# A nanobody on a DUF4232 domain, side chain by side chain

The starting design is a 121-residue nanobody set against a DUF4232 domain-containing protein from Rhodanobacteraceae, gripping it with all three CDR loops and part of the framework.

Target sequence: MLALLAMTALAAAPATVPASPCRAETLALRTDGENGNFDGMSHGGTRLIVRNTGSSDCLLPGLPTVIFLDADGKTLATERKAPAGMHPGPVVLPVRLAPGAEASTPLRWVSGEVYDDSRCVSIARVRVRYGAKALVEGPASGRICAPGDAPAAVEQPPLSLTK

Starting nanobody: QVQLQESGGGLVQPGGSLRLSCAASGRIFSDYFTSWFRQAPGKEREFVATAFWSSSEPFYADSVQGRFTVSRDNAKNTVYLQMNSLKPEDTAVYYCAIINYLSPGKAEVYWGQGTQVTVSS

Computed backbone of the complex, before any changes:
Amino acid sequence: MLALLAMTALAAAPATVPASPCRAETLALRTDGENGNFDGMSHGGTRLIVRNTGSSDCLLPGLPTVIFLDADGKTLATERKAPAGMHPGPVVLPVRLAPGAEASTPLRWVSGEVYDDSRCVSIARVRVRYGAKALVEGPASGRICAPGDAPAAVEQPPLSLTK
Amino acid sequence: QVQLQESGGGLVQPGGSLRLSCAASGRIFSDYFTSWFRQAPGKEREFVATAFWSSSEPFYADSVQGRFTVSRDNAKNTVYLQMNSLKPEDTAVYYCAIINYLSPGKAEVYWGQGTQVTVSS
């Protein structure tokens, strides 16, 4: 009886349930243009959304690496930029996702030929890396531009829970 | 309640190694996640690595992947950060933290005092 009582006491609310890292096979990745909310004359973007399709809580980094790919599967050179006026911000913590919960971030970039030597490419997929091997990938679209051979800047705030 | 003590920082040449320790006292360690963060002067405190209670693979920031390793000694309630192939860019105060996720969008964080790591010739 001693062990049973100890087990129930250790599991008492409001204690958090230990979580594991989110596994790629229990995540779904999508993008949402929000009915043109990201579209402008020379800029584009999308909301990047990660959903826990598994049956237990899992943990994601708050600033995962976002990788864009073209239709041929070639990685596009990008560089994360913090949103203007957001720094210094609060410490970015890992996000805990309950089953069915989503975390998202609004991504923004230059989509027009606004540079003397503009280089633009079409995005076909997006990949999120959150650890050494954890990748989740999904379809994406958009035109992203950069000057010359420079990486394209992507404005990426930390992930936040949406629902 | 939970108290954290970092140790193991110091001055090291580029290419060198250090091992940081984060000893916890108070609440049982298995109920929380232990993470390492770092803060260079004039910069935001940034995520470095997360140790999990289970044998699950830790999360690492891209900037340290392959060079840093997190491990745990549950008998000592201690988490370690082994830092190899150190670069000047790794110079920072290193903090361990225990994060208690209370509800969606709310977290309680217990910070250690920090330990200075300086990578310089």

Residues are numbered sequentially along each chain, without an antibody numbering scheme. All structures here are computed, and every binding effect is judged from those models rather than measured.

The binder's Phe33, Phe52, Phe59 and Tyr101 surround the target's Leu59, with Phe52 and Phe59 also touching target Pro21. Nearby, CDR3 and the framework cover the target loop that carries Val91, Leu93 and Pro94. Each mutant is made from, and compared with, the best design so far, which we'll call the working design.

## The aromatic face around target Leu59

Does F33R + N100H raise binding, lower it or leave it unchanged? It lowers predicted binding. The binder's Phe33 lies against target Pro18, Ala19 and Leu59, whereas Arg33 brings a positive charge close to target Arg96. Position 100 has no lasting contact in either form. The pose shifts, and binder Glu44 leaves target Pro88. Charge repulsion and lost packing are plausible causes, though neither substitution is tested alone.

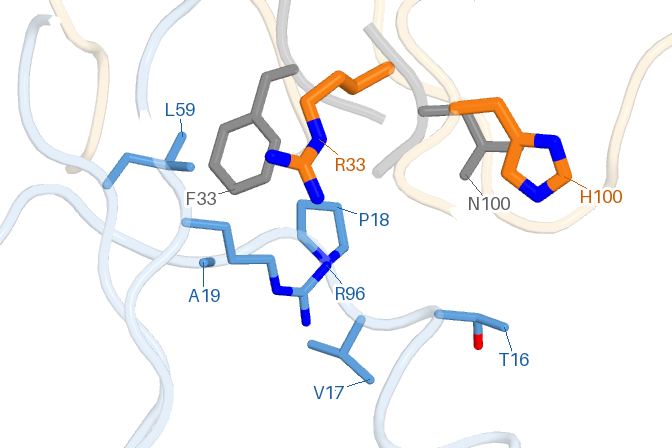
F33R + N100H near target Pro18, Ala19, Leu59 and Arg96, with old side chains in gray, new ones in orange and target residues in blue. Only one of the repeated predictions is pictured each time, with dashes for its possible hydrogen bonds; only those that persist from model to model count as bonds in the text.

Does F59Y + Y101P leave affinity intact? No, predicted affinity drops sharply, and the mutant has no reliable pose. The binder's Phe59 normally nestles among target Pro21, Leu59, Leu60, Pro61 and Tyr130, where an added hydroxyl may be hard to accommodate. Binder Tyr101 touches target Leu59 and Arg96 and hydrogen-bonds to the Pro94 backbone. Proline offers neither its ring nor its hydroxyl, and it constrains the loop.

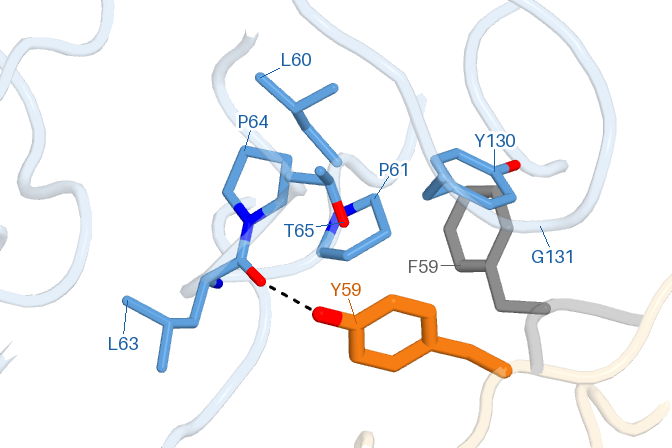
F59Y beside target Leu60, Pro61 and Tyr130.

If only better binders make the cut, does F52Y + Y101F qualify? It doesn't; computed binding goes far down, again without a dependable pose. The binder gains a hydroxyl at 52, which sits against target Ser20, Pro21 and Leu59, and loses the one at 101 that can bond to the target backbone. Either change could be responsible, conservative as both look.

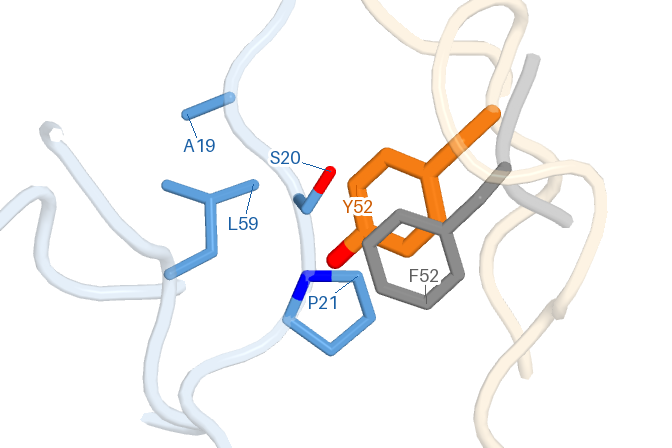
F52Y with target Ala19, Ser20, Pro21 and Leu59.

## CDR2 and its neighboring loops

Does I28L weaken binding? No, it is predicted to strengthen it. Neither isoleucine nor leucine at this CDR1 position keeps steady contact with the target, so the contacts don't explain the gain. Leu28 enters the working design.

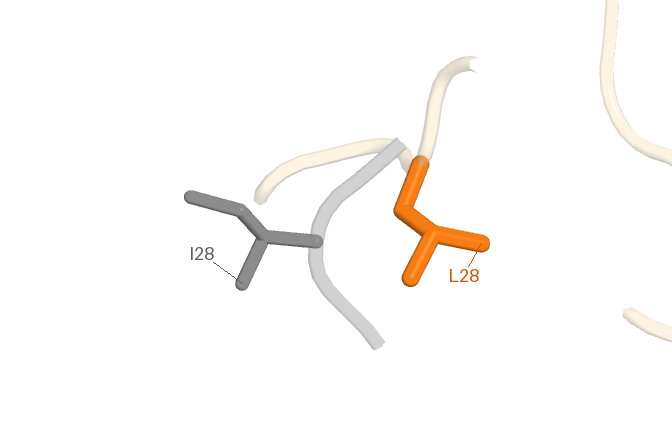
I28L, with the earlier binder laid onto the mutant's pose and no target residue close enough to draw.

Is F59Y + G105D bad news for binding? Yes, predicted binding suffers badly, and no trustworthy pose emerges. The binder's Gly105 only grazes target Leu161, but aspartate adds a charge and reduces CDR3's flexibility. This is also the second heavy loss involving Tyr59, which suggests that the largely nonpolar pocket by target Pro61 prefers phenylalanine.

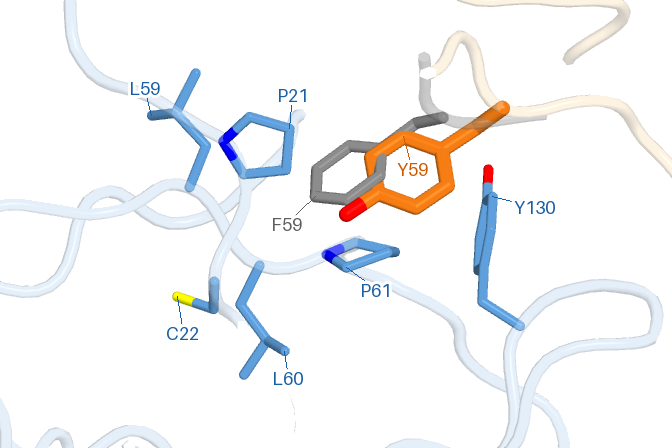
F59Y among target Pro21, Leu59, Leu60, Pro61 and Tyr130.

Which way does E57I + V109F move binding? Steeply down in the prediction, with the pose left uncertain. The binder's Glu57 brushes target Pro21, Ala132 and Lys133, and isoleucine removes its charge. Binder Val109 rests on target Leu93, where a phenyl ring may be too bulky. Without a pose, both explanations remain guesses.

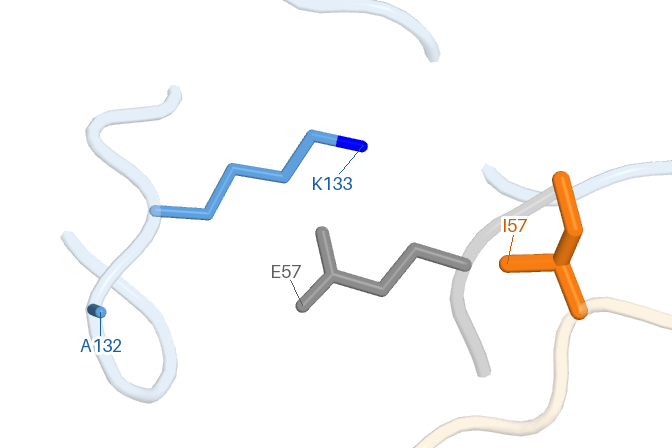
E57I next to target Ala132 and Lys133.

Does affinity survive S56A + V109D? No, modelled affinity falls a long way, and the mutant finds no convincing placement. Alanine removes the hydroxyl from binder Ser56, which touches target Pro21. Asp109 puts a charge where valine meets target Leu93. Burying a carboxylate against leucine is generally costly, making it the likelier culprit.

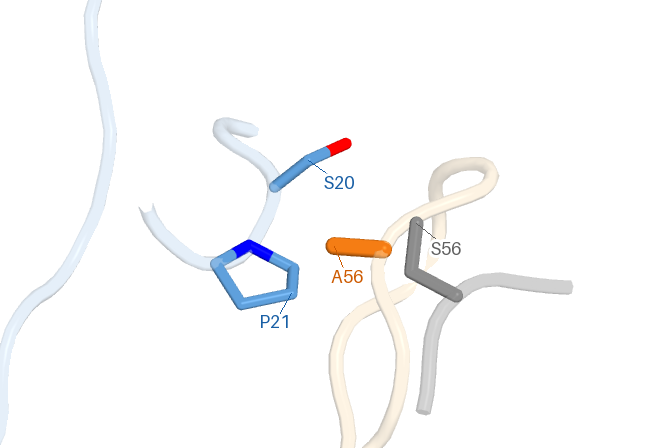
S56A near target Ser20 and Pro21, with the mutant laid onto the earlier design's pose.

Does F52Y + Y101I count as an improvement? It doesn't; predicted binding is far lower, with no reliable pose. The binder's Phe52 now covers target Ala19 through Pro21 as well as Leu59, perhaps leaving little room for a hydroxyl. Isoleucine at 101 cannot make tyrosine's side-chain bond to target Pro94. As before, the two positions change together, so blame can't be divided.

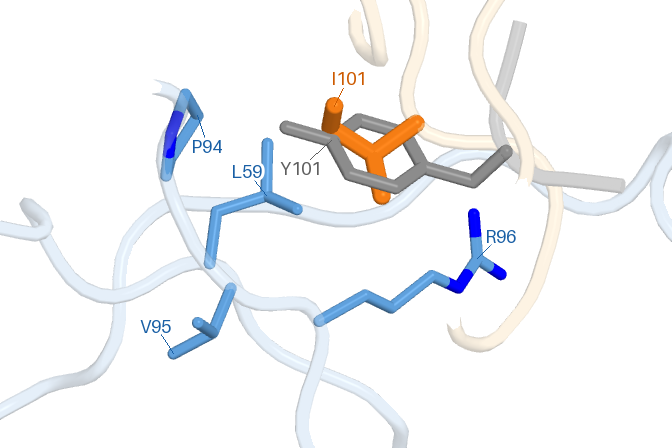
Y101I beside target Leu59, Pro94, Val95 and Arg96.

Is binding any weaker with D31T + S56D? No, it comes out stronger in the model. The binder's Asp31 touches target Thr16 and forms a salt bridge with Arg96, while Thr31 merely skims Ala15. Binder Asp56, however, keeps the contact with target Pro21 and adds a hydrogen bond to Ser20. That bond may help offset the lost salt bridge, though the gain belongs to the pair. Both substitutions are carried forward.

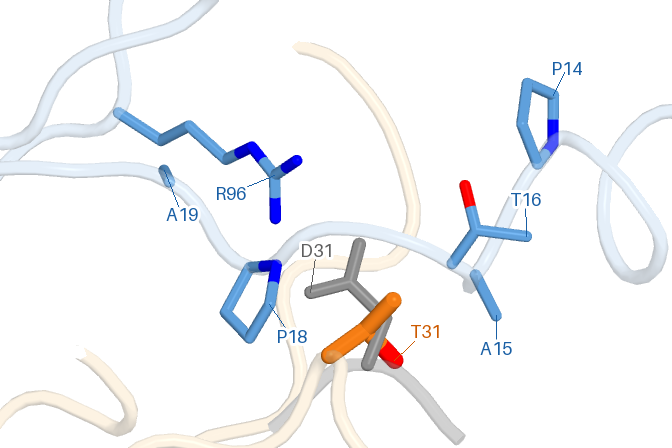
D31T with target Ala15, Thr16 and Arg96.

## CDR3 and CDR1 on either side of target Arg96

Does Y101I + A107R spell trouble? Yes, computed binding suffers greatly. The binder's Ile101 still touches target Leu59, Pro94 and Arg96, but the hydrogen bond to the Pro94 backbone is gone. Arg107 leans on target Leu93, which alanine hardly reaches.

The pose shifts, giving binder Glu44 a salt bridge to target Arg80 while binder Val109 loses Leu93 and Phe59 loses Leu60. Nonpolar contact at 101 does not appear to stand in for the tyrosine.

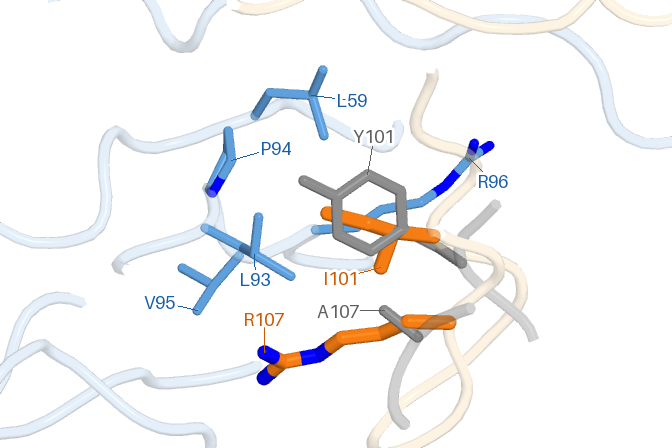
Y101I + A107R against target Leu59, Leu93, Pro94 and Arg96.

With T31R + F33V, is binding increased, decreased or unchanged? Increased, by the prediction. The binder's Arg31 trades a faint touch on target Ala15 for equally light ones from Thr16 to Ala19. Val33 keeps target Leu59 but gives up Pro18 and Ala19. A smaller nonpolar residue may let CDR1 settle more comfortably, although the contacts show no obvious gain and neither change is isolated. Both join the working design.

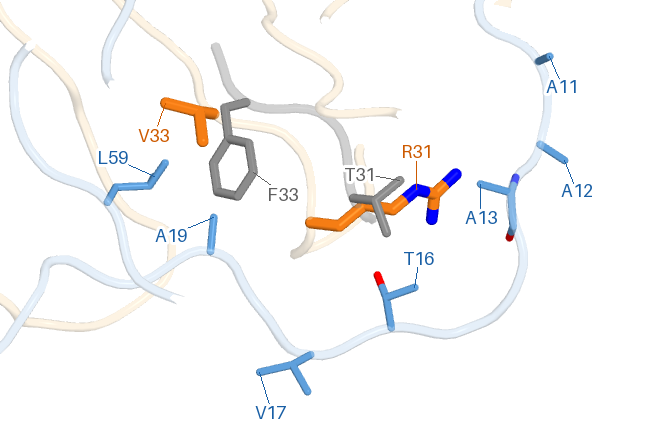
T31R + F33V near target Thr16, Val17, Ala19 and Leu59.

Is affinity preserved by R31T + S103T? Yes, predicted affinity is about the same. The binder's Thr31 settles against target Thr16, position 103 has no steady contact either way, and binder Phe52 slips off target Leu59. Arginine therefore seems dispensable at 31. The working design stays as it is.

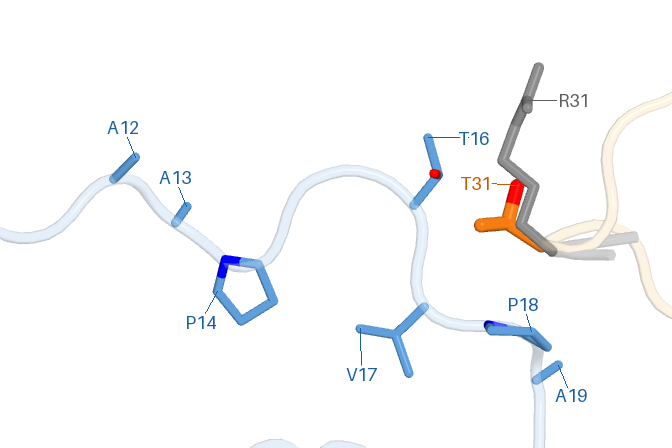
R31T alongside target Thr16, Val17, Pro18 and Ala19.

Does I99F + Y101L earn a place as a better binder? It doesn't; modelled binding goes down heavily. The binder's Phe99 adds target Pro94 to isoleucine's contact with Leu93, but framework Phe37 and Phe47 lose their hold on Leu93 and Pro94, respectively. Leu101 keeps target Leu59 and loses the bond to Pro94.

New backbone hydrogen bonds from binder 101 and 102 to target Arg96 do not rescue the mutant, nor does a salt bridge from binder Asp62 to target Arg129. The tyrosine and the framework packing seem to matter more.

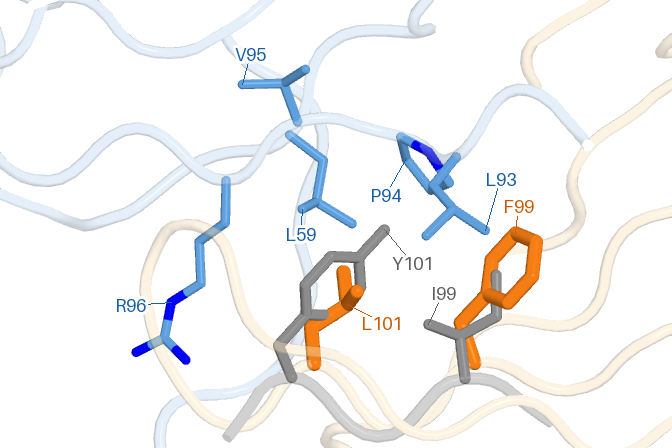
I99F + Y101L with target Leu59, Leu93, Pro94 and Arg96.

Does P104G loosen binding? No, predicted binding looks unaffected. The binder's Pro104 only just reaches target Leu161, and glycine lets go of it. Neither that touch nor proline's rigidity appears to contribute much. With nothing gained, the working design keeps Pro104.

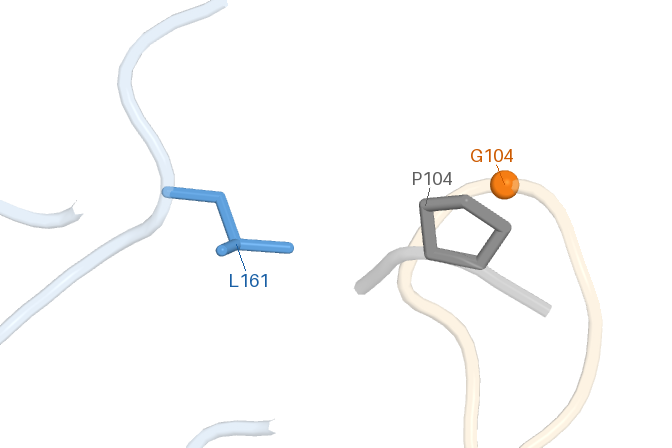
P104G near target Leu161.

Is R31D + Y32D bad news? No, it is neutral news in the model. The binder's Asp31 touches and hydrogen-bonds to target Thr16, while position 32 swaps a glancing contact with target Ala11 for one with Ala19. Arginine, threonine and aspartate at 31 all appear in comparable designs, suggesting a forgiving edge of the interface. The pair is not adopted.

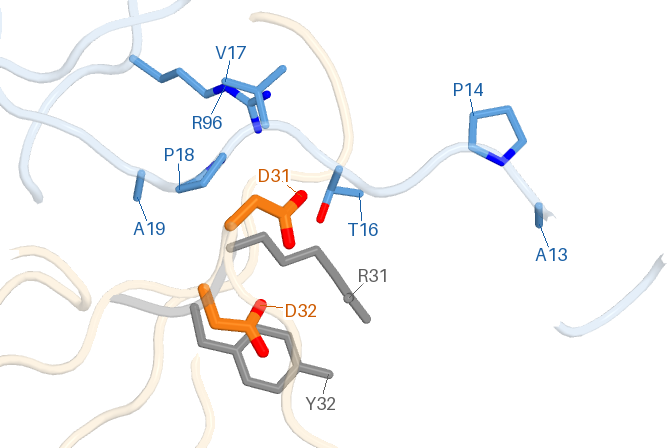
R31D + Y32D beside target Thr16, Val17, Pro18 and Ala19.

## The target's Leu93 and Pro21 patches

What does I99W + P104L do to binding? Predicted binding decreases. The binder's Trp99 spans target Leu59, Leu93 and Pro94, while Leu104 has no lasting contact. The pose shifts, and although new contacts form at target Val17 and Pro18, binder Phe47 loses Pro94, Phe52 loses Ser20 and Glu44 loses its hydrogen bond to the Gly89 backbone. The large ring may be displacing its neighbors.

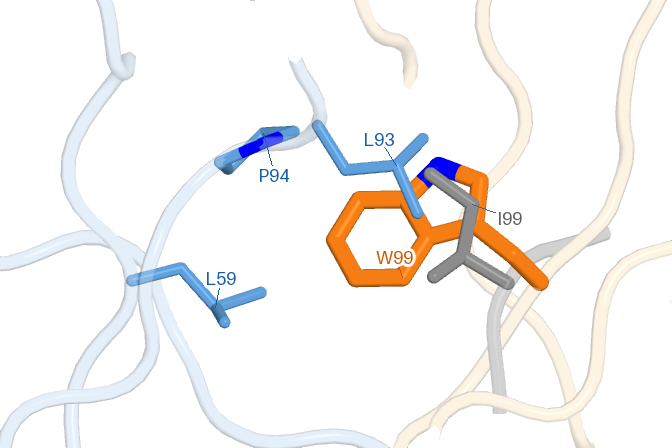
I99W against target Leu59, Leu93 and Pro94.

Does I99L + Y110R leave affinity intact? Yes, computed affinity holds about level. The binder's Leu99 touches target Leu93 and Pro94, and position 110 stays out of steady contact. An aliphatic side chain of isoleucine's size seems to fit here, whereas both mutants with a ring at 99 disturb the framework packing. The working design is unchanged.

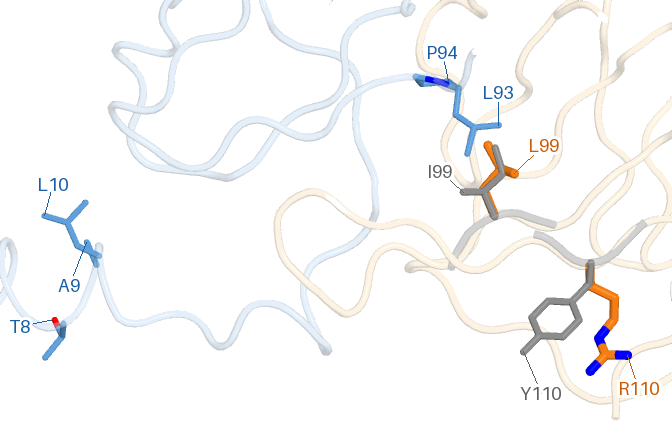
I99L + Y110R with target Leu93, Pro94 and Thr8 through Leu10.

Does F52W + G105V clear the bar of improved binding? It doesn't; predicted binding is much weaker. The binder's Trp52 keeps target Pro21 and Leu59 but loses Ser20, and Val105 drops the faint contact with target Leu161. The pose shifts and binder Phe47 comes off target Pro94, despite added contacts at target Pro18, Arg129 and Ala132. A tight fit at 52 would agree with the tyrosine mutants, though replacing Gly105 may also strain CDR3.

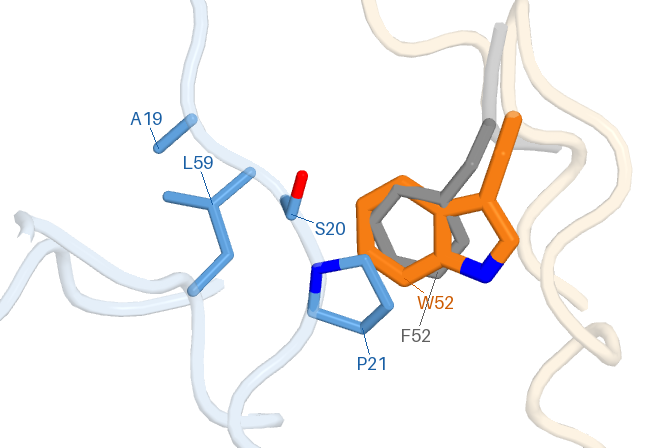
F52W beside target Ala19, Ser20, Pro21 and Leu59.

## What this target wants

The best design overall carries I28L + D31R + F33V + S56D relative to the start. Its predicted binding is far better, and its interface is modelled with confidence.

Final nanobody: QVQLQESGGGLVQPGGSLRLSCAASGRLFSRYVTSWFRQAPGKEREFVATAFWSSDEPFYADSVQGRFTVSRDNAKNTVYLQMNSLKPEDTAVYYCAIINYLSPGKAEVYWGQGTQVTVSS

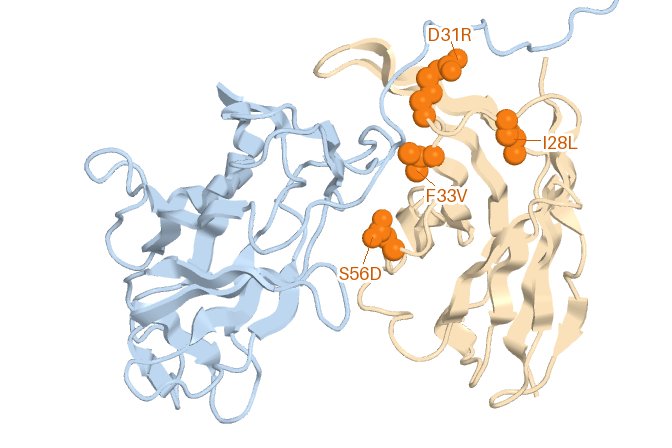
The whole final complex, with the target in pale blue, the binder in pale orange and side chains that differ from the start as orange spheres.

The predictions favor keeping three binder aromatics around target Leu59: Phe52 and Phe59, which also cover Pro21, and Tyr101, which bonds to the Pro94 backbone. Every mutant that alters one of them fares far worse, though always with a second substitution present.

Over target Val91, Leu93 and Pro94, they favor medium-sized aliphatic residues in the binder, namely isoleucine or leucine at 99 and valine at 109. These leave room for framework Phe37, Arg45, Phe47 and Trp111.

Polar contacts line the rim. In the final model, binder Asp56 forms a salt bridge with target Arg23, Ser30 makes a backbone hydrogen bond with Ala19, and Glu44, Glu57 and Asp62 bond to target Gly89, Ala132 and Thr65, respectively. In CDR1, the models favor Leu28 and accept a small nonpolar residue at 33, while 31 tolerates either charge.

The predictions argue against a positive charge at binder 33 near target Arg96, rings at 99, charge or bulk at 109, and anything larger than phenylalanine at 52 or 59. Extra contacts seem to be a poor trade when they unsettle this core.